# Design review: a nanobody against PatD

The nanobody covers a helical surface of PatD, a heterocyst frequency control protein from Cyanobacteriota. Acidic side chains project from the middle of this surface, with arginines to one side and a glycine and a tyrosine to the other.

Target sequence: MLPPIHLQRYQKLLTLLEQLQQSATAPNFEGTDLKKDFQKVQQFFQNQVMTLTSEELDPEVAARWQSLQTEIHRSLRLLQTDVMFLQASRQATTSQQRQARLCDRVEQLIGYVKALLEQT

Starting nanobody sequence: QLQLVESGGGLVQAGGSLRLSCTASGRTYPMGWFRQGPGKEREFVARISWLGNNTYYADSVKGRFTISRDNAKNTLYLQMNSLKSEDTAVYYCAAPDRPSRLDFDDFDSWGKGTRVTVSS

Folding the sequences together gives this model.
């Protein structure tokens, strides 16, 4: 099991990701605060999650944590690109495809964070 | 190497229904159905996100086809209702090989396909 400080920060990250998911899937997408919600996720990850360490974790817990953290970090970097490209979209077909990719990446991030918060 | 095996294709009368299945040999993320009709290029049919919360359909099948998945069985489904002659095609299951590859229509792994023929 992860220590309480890790669990607390991943729970907050999950809340921010769920807020971002609402913005990304909103029926009137163009009127949402997508960039603002992404910036909250990015800043919290950088300031509060990247500072977590594997110190004093059991080896199996540390290995699982490092694997999922690496996927979360990579996914957030790709999500930054997804947000930038979606904001640049002017054609409906391209915008729909980029929105779909963005929404799937947010869901995938939620899946990784939930895996860290859950047993088995 | 991820392997995808489709099943459930066959001959069906117009207006009828058919359910396709695709079993994956390992862990998958988003998955999709594509089809290739006689003399046509392969075209997108439907896509579902890893956790199933995001689904996408080609305009030609909206309201008639339903994509779903059962992650416990590593199985993807396509329920096809109100079938038309233009739905005649080889249907392919597809998925990315990597969690970071979330492009809407650019998947790395493909099944061999299952043939659906809709007769009048």

Numbering is sequential along each chain and follows no antibody scheme. In the starting design, binder S49, W50, L51 and N53 hydrogen-bond to target E107, while binder R47 and N54 engage target D104. The binder's CDR3 loop lies across target R101, D104, R105 and Q108.

All structures and effects described here come from computation, not from experiment.

## S49Y

S49Y is predicted to be strongly deleterious relative to the starting design. Binder S49 hydrogen-bonds to target E107, and with tyrosine in its place the complex cannot be modelled reliably. The ring may be too large for the space beside the glutamate.

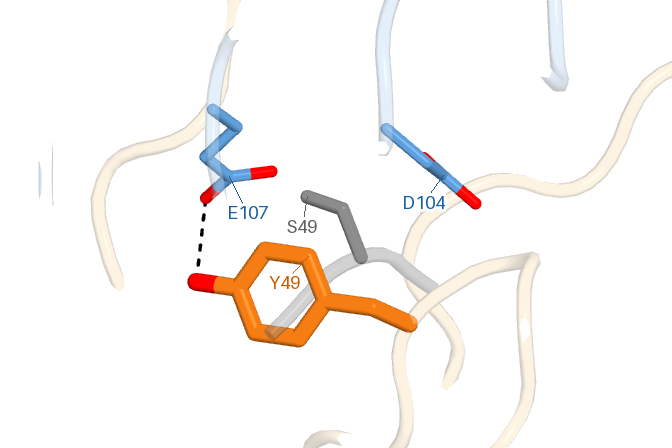
S49Y is shown near target D104 and E107, with the old side chain in gray, the new one in orange and target residues in blue. The close-ups each come from a single predicted structure, whose polar contacts are dashed; the text follows the consensus of the predictions, so the two can differ.

## S49K

This mutant underperforms the starting design in silico by a wide margin. Lysine could in principle replace the serine's hydrogen bond with a salt bridge to target E107, but no dependable binding mode emerges. Complementary charge apparently cannot make up for the extra length.

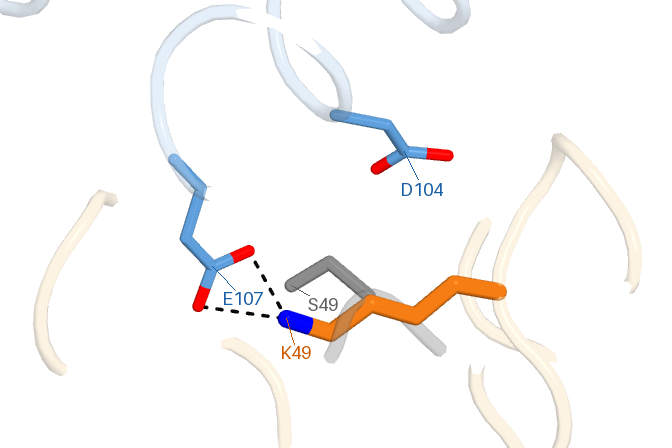
S49K is shown with target D104 and E107.

## N54H

N54H is predicted to destabilize the starting complex. Binder N54 hydrogen-bonds to target D104 and to the backbone of target C103. The mutant's placement is uncertain, so it is only an inference that the ring cannot reproduce the amide's geometry.

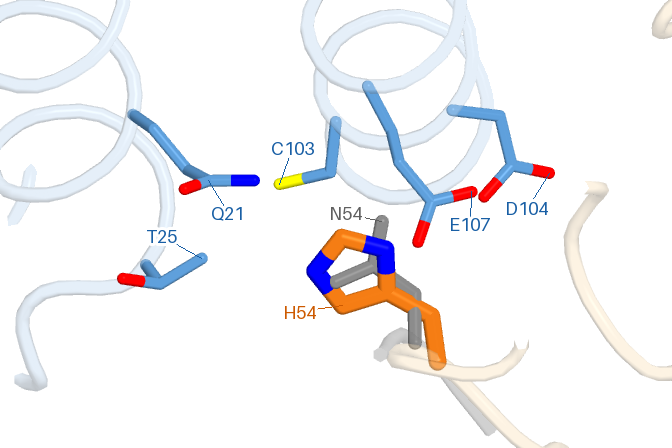
N54H appears with target Q21, T25, C103, D104 and E107.

## N53S

N53S outperforms the starting design in silico and becomes the best design so far. Like the asparagine, binder S53 hydrogen-bonds to target E107 through both backbone and side chain, and it also rests against the glutamate. The shorter side chain probably allows a closer fit without sacrificing polar contacts.

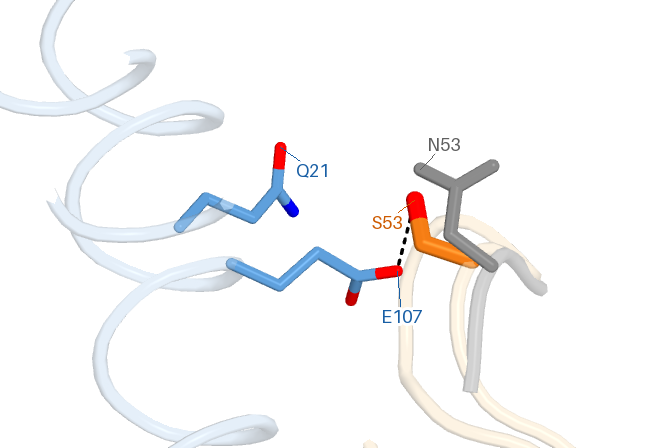
N53S is shown with target Q21 and E107.

## Y29F

Added to N53S, Y29F is predicted to be beneficial and is carried forward. Binder Y29, in CDR1, only grazes target Q108 and Y112, whereas F29 packs against Y112. Removing the hydroxyl may let the ring settle there without the cost of burying a polar group. A hydrogen bond from the binder S100 backbone to target R105, seen in the starting design, also returns.

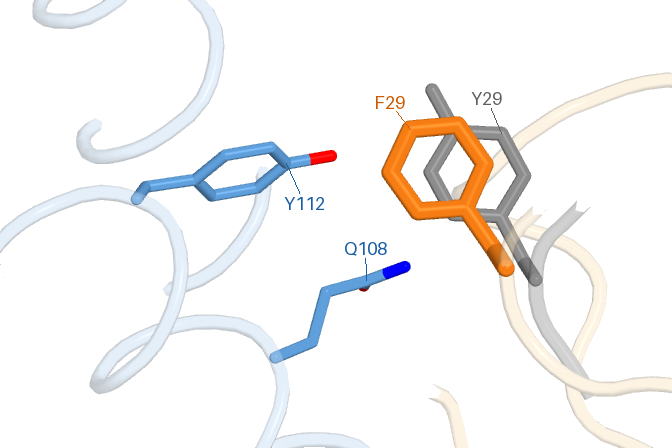
Y29F is shown beside target Q108 and Y112.

## S49M

Compared with Y29F/N53S, this mutant is predicted to destabilize the complex severely. Methionine lacks the hydroxyl that bonds to target E107, and the binder finds no convincing placement. Aromatic, charged and flexible nonpolar replacements all fare poorly, suggesting that the position needs a small hydrogen-bond donor.

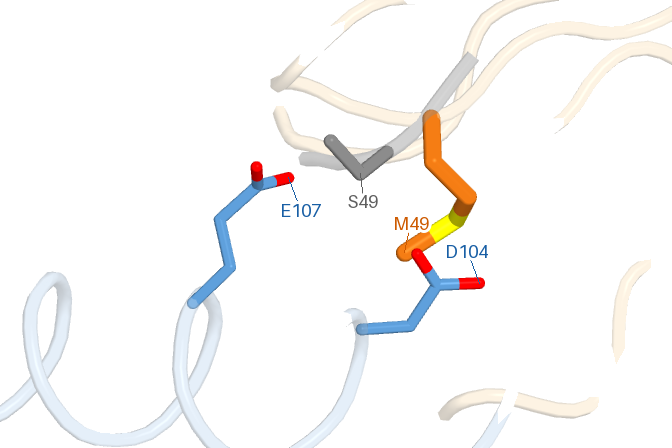
S49M appears with target D104 and E107.

## S100D

S100D is predicted to stabilize the complex, making Y29F/N53S/S100D the best design so far. Binder S100, in CDR3, contacts target R105 through a backbone hydrogen bond. D100 instead lies against target R74 and forms a salt bridge with it. Pairing with this additional arginine plausibly outweighs the lost bond.

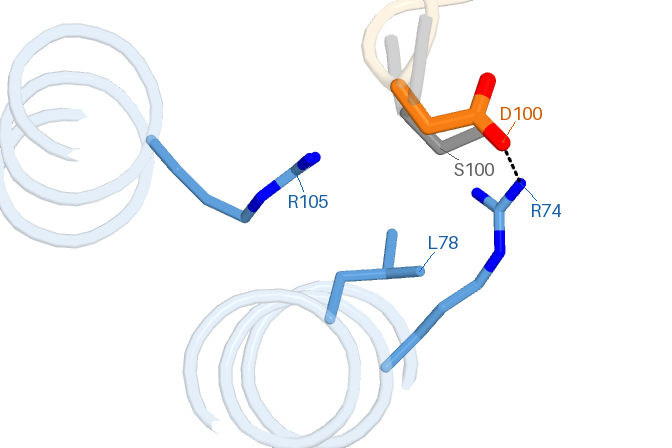
S100D is shown with target R74, L78 and R105.

## N54R

In silico, N54R greatly underperforms the best design so far. Arginine forms a salt bridge with target D104 and touches target C103, but the asparagine's hydrogen bond to the C103 backbone disappears, as does the packing of binder S53 against target E107. A precise fit seems to matter more here than an added charge pair.

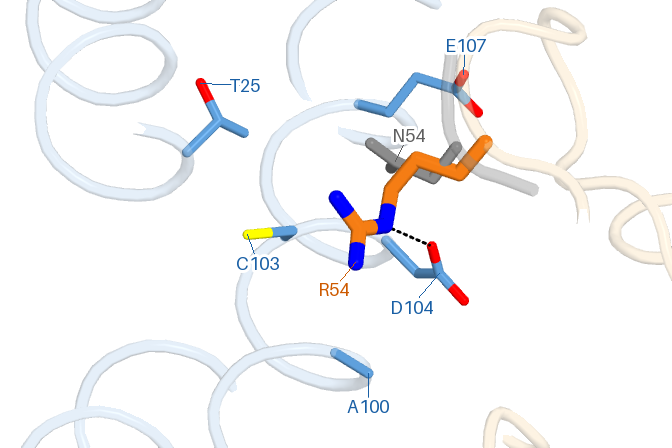
N54R appears with target T25, A100, C103, D104 and E107.

## W50Y

A strongly deleterious effect is predicted for W50Y. Binder W50 spreads over target Q108, G111 and Y112, while tyrosine keeps only the backbone hydrogen bond to target E107. Glycine leaves an open patch on a helix, and the broad indole likely covers it in a way the smaller ring cannot.

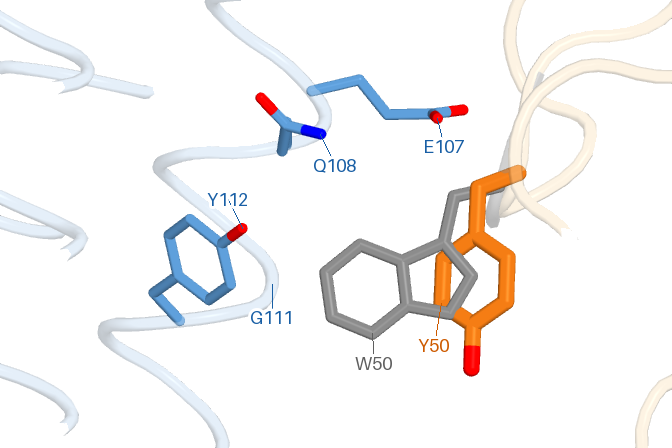
W50Y is shown with target E107, Q108, G111 and Y112.

## R47S

R47S is predicted to destabilize the complex greatly. Binder R47, just ahead of CDR2, forms a salt bridge with target D104, and the mutant has no well-defined binding mode. Serine has neither the reach nor the charge of arginine, which probably deprives the aspartate of an important partner.

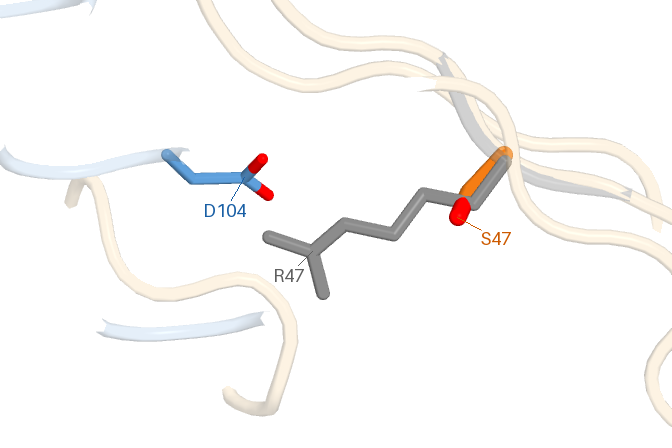
R47S is laid onto the earlier design's pose, with target D104 drawn.

## L51Y

This mutant substantially underperforms the best design so far in silico. Binder Y51 keeps the leucine's backbone hydrogen bond and packing with target E107 and also reaches target G111, but binder W50 loses its own contact with G111. The tyrosine may be competing with its neighbor for the same patch.

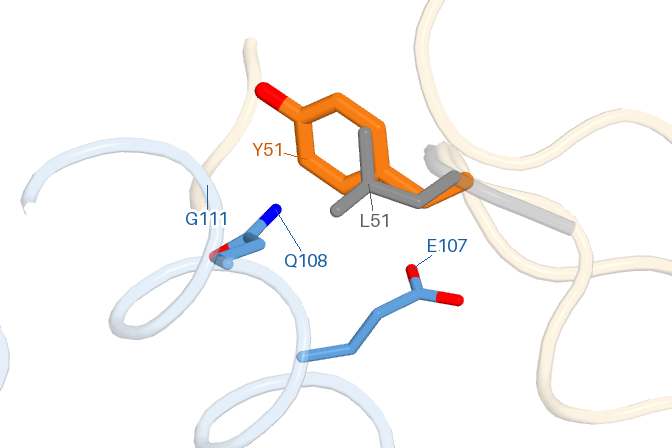
L51Y appears with target E107, Q108 and G111.

## L51R

L51R is predicted to be highly deleterious. Arginine also retains the contacts with target E107 and extends to G111, but it brings a positive charge close to target K114. Repulsion may contribute, although the tyrosine result suggests that outgrowing leucine is costly in itself.

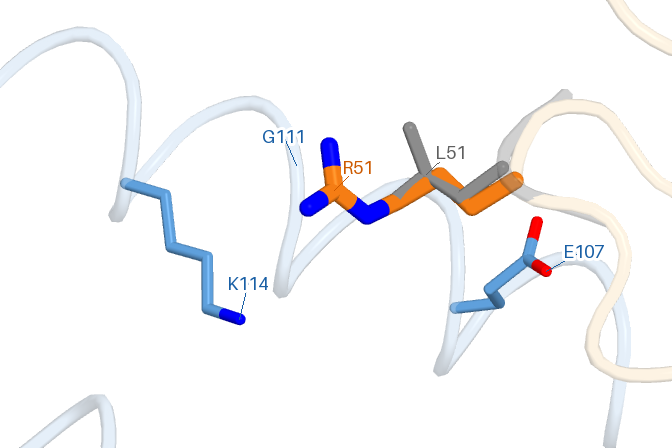
L51R is shown with target E107, G111 and K114.

## N54D

The prediction for N54D is a large destabilization, and the binder cannot be positioned with confidence. Aspartate matches asparagine in size but lacks the amide that can donate hydrogen bonds to target D104 and the C103 backbone. Its negative charge would probably also repel D104.

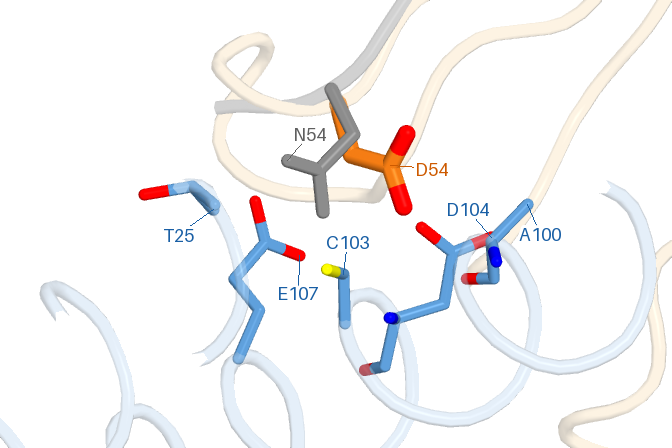
N54D is laid onto the earlier design's pose, with target T25, A100, C103, D104 and E107 drawn.

## Y56I

Y56I underperforms in silico. In the best design so far, binder Y56 lies against target A100 and hydrogen-bonds to its backbone and to target D104. Isoleucine makes no lasting contact, and binder D100 also loses its packing and salt bridge with target R74. The tyrosine may therefore help set the orientation of the whole binder.

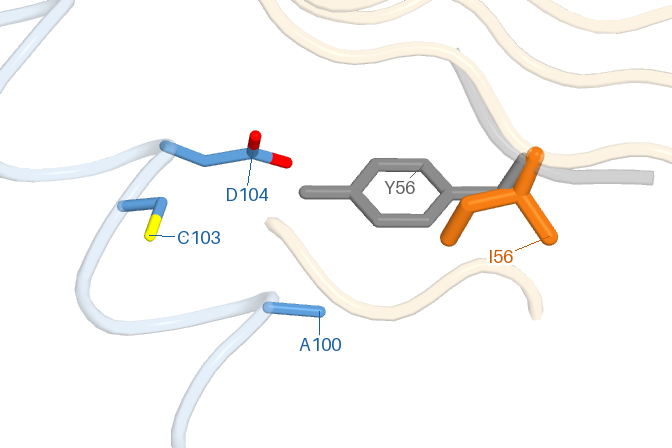
Y56I appears with target A100, C103 and D104.

## L102D

L102D is predicted to be strongly deleterious. Binder L102 nestles among target R101, D104 and R105. Aspartate trades that packing for a salt bridge with R105 and a backbone hydrogen bond to R101, while binder D103 loses its salt bridge with R101. Although charged, this patch seems to prefer a nonpolar partner for the carbon stems of its side chains.

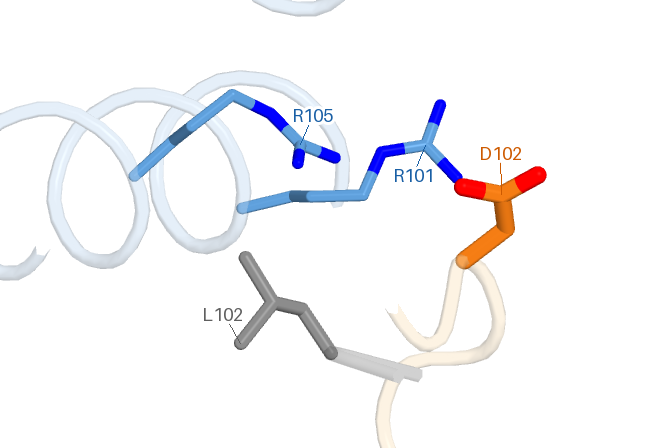
L102D is shown with target R101 and R105, with the old binder laid onto the new pose.

## N54H on Y29F/N53S/S100D

In this background, N54H underperforms the best design so far by a large margin in silico. Histidine touches target C103 but makes none of the asparagine's hydrogen bonds. Binder S53 also stops packing against target E107, and binder Y56 loses its hydrogen bond to target D104. These disturbed neighbors may explain why the edit costs more here than in the starting design.

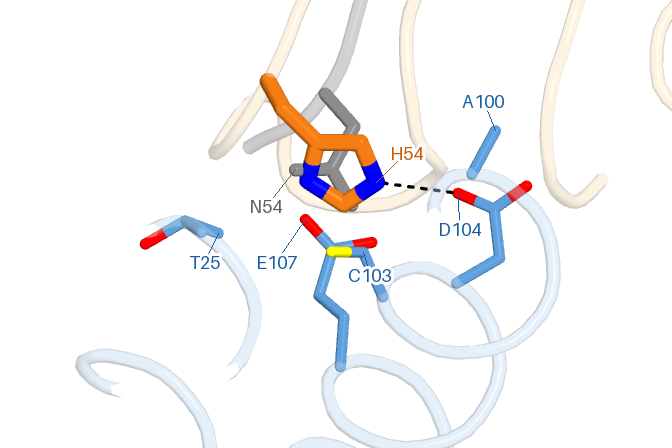
N54H is shown with target T25, A100, C103, D104 and E107.

## G52K

G52K is predicted to destabilize the complex severely. The backbone of binder G52 hydrogen-bonds to target E107, and the lysine mutant yields no trustworthy model of the complex. The loop may need a conformation that favors glycine, or it may have no room for a long side chain.

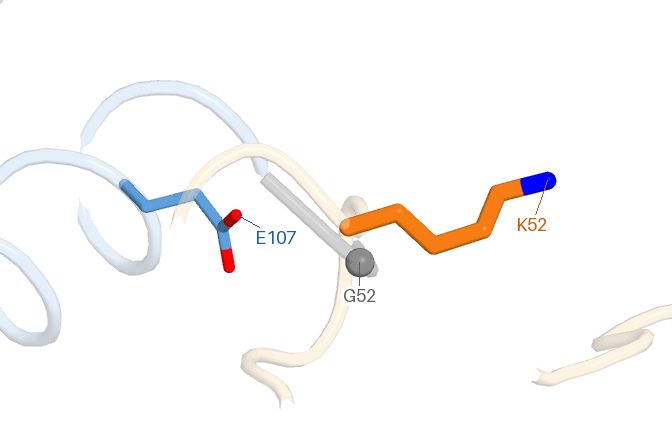
G52K is shown with target E107.

## Y29F/N53S/S100D

The best design overall is Y29F/N53S/S100D, which far outperforms the starting design in silico. Confidence in its modelled interface is moderate, and binder R98 sits close to the like-charged target R74.

Final nanobody sequence: QLQLVESGGGLVQAGGSLRLSCTASGRTFPMGWFRQGPGKEREFVARISWLGSNTYYADSVKGRFTISRDNAKNTLYLQMNSLKSEDTAVYYCAAPDRPDRLDFDDFDSWGKGTRVTVSS

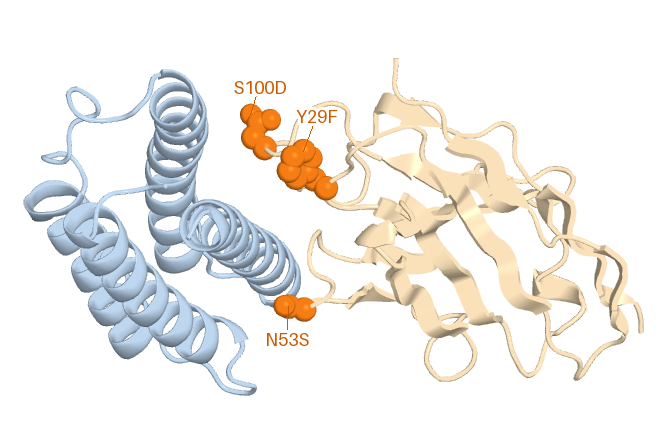
The final complex is shown with the target in pale blue, the binder in pale orange and the side chains changed by Y29F/N53S/S100D as orange spheres.

## What PatD wants from a binder

The predictions favor a compact CDR2 loop that surrounds target E107 with hydrogen bonds: serine at binder positions 49 and 53, glycine at 52, and leucine rather than a larger residue at 51. Around target D104, they favor a long positive side chain at binder position 47, a neutral amide at 54 and a tyrosine at 56.

For packing, the preferred binder residues are tryptophan at 50 over target Q108, G111 and Y112, phenylalanine at 29 against target Y112, and leucine at 102 between target R101 and R105. Aspartates suit binder positions 100 and 103, where they meet target R74 and R101 respectively, although 103 is not itself varied.

The predictions argue against adding bulk at binder positions 49, 51, 52 and 54, placing an acid at 54, or shrinking the side chains at 47, 50 and 56. They also disfavor salt bridges gained at the expense of existing packing, as in N54R and L102D.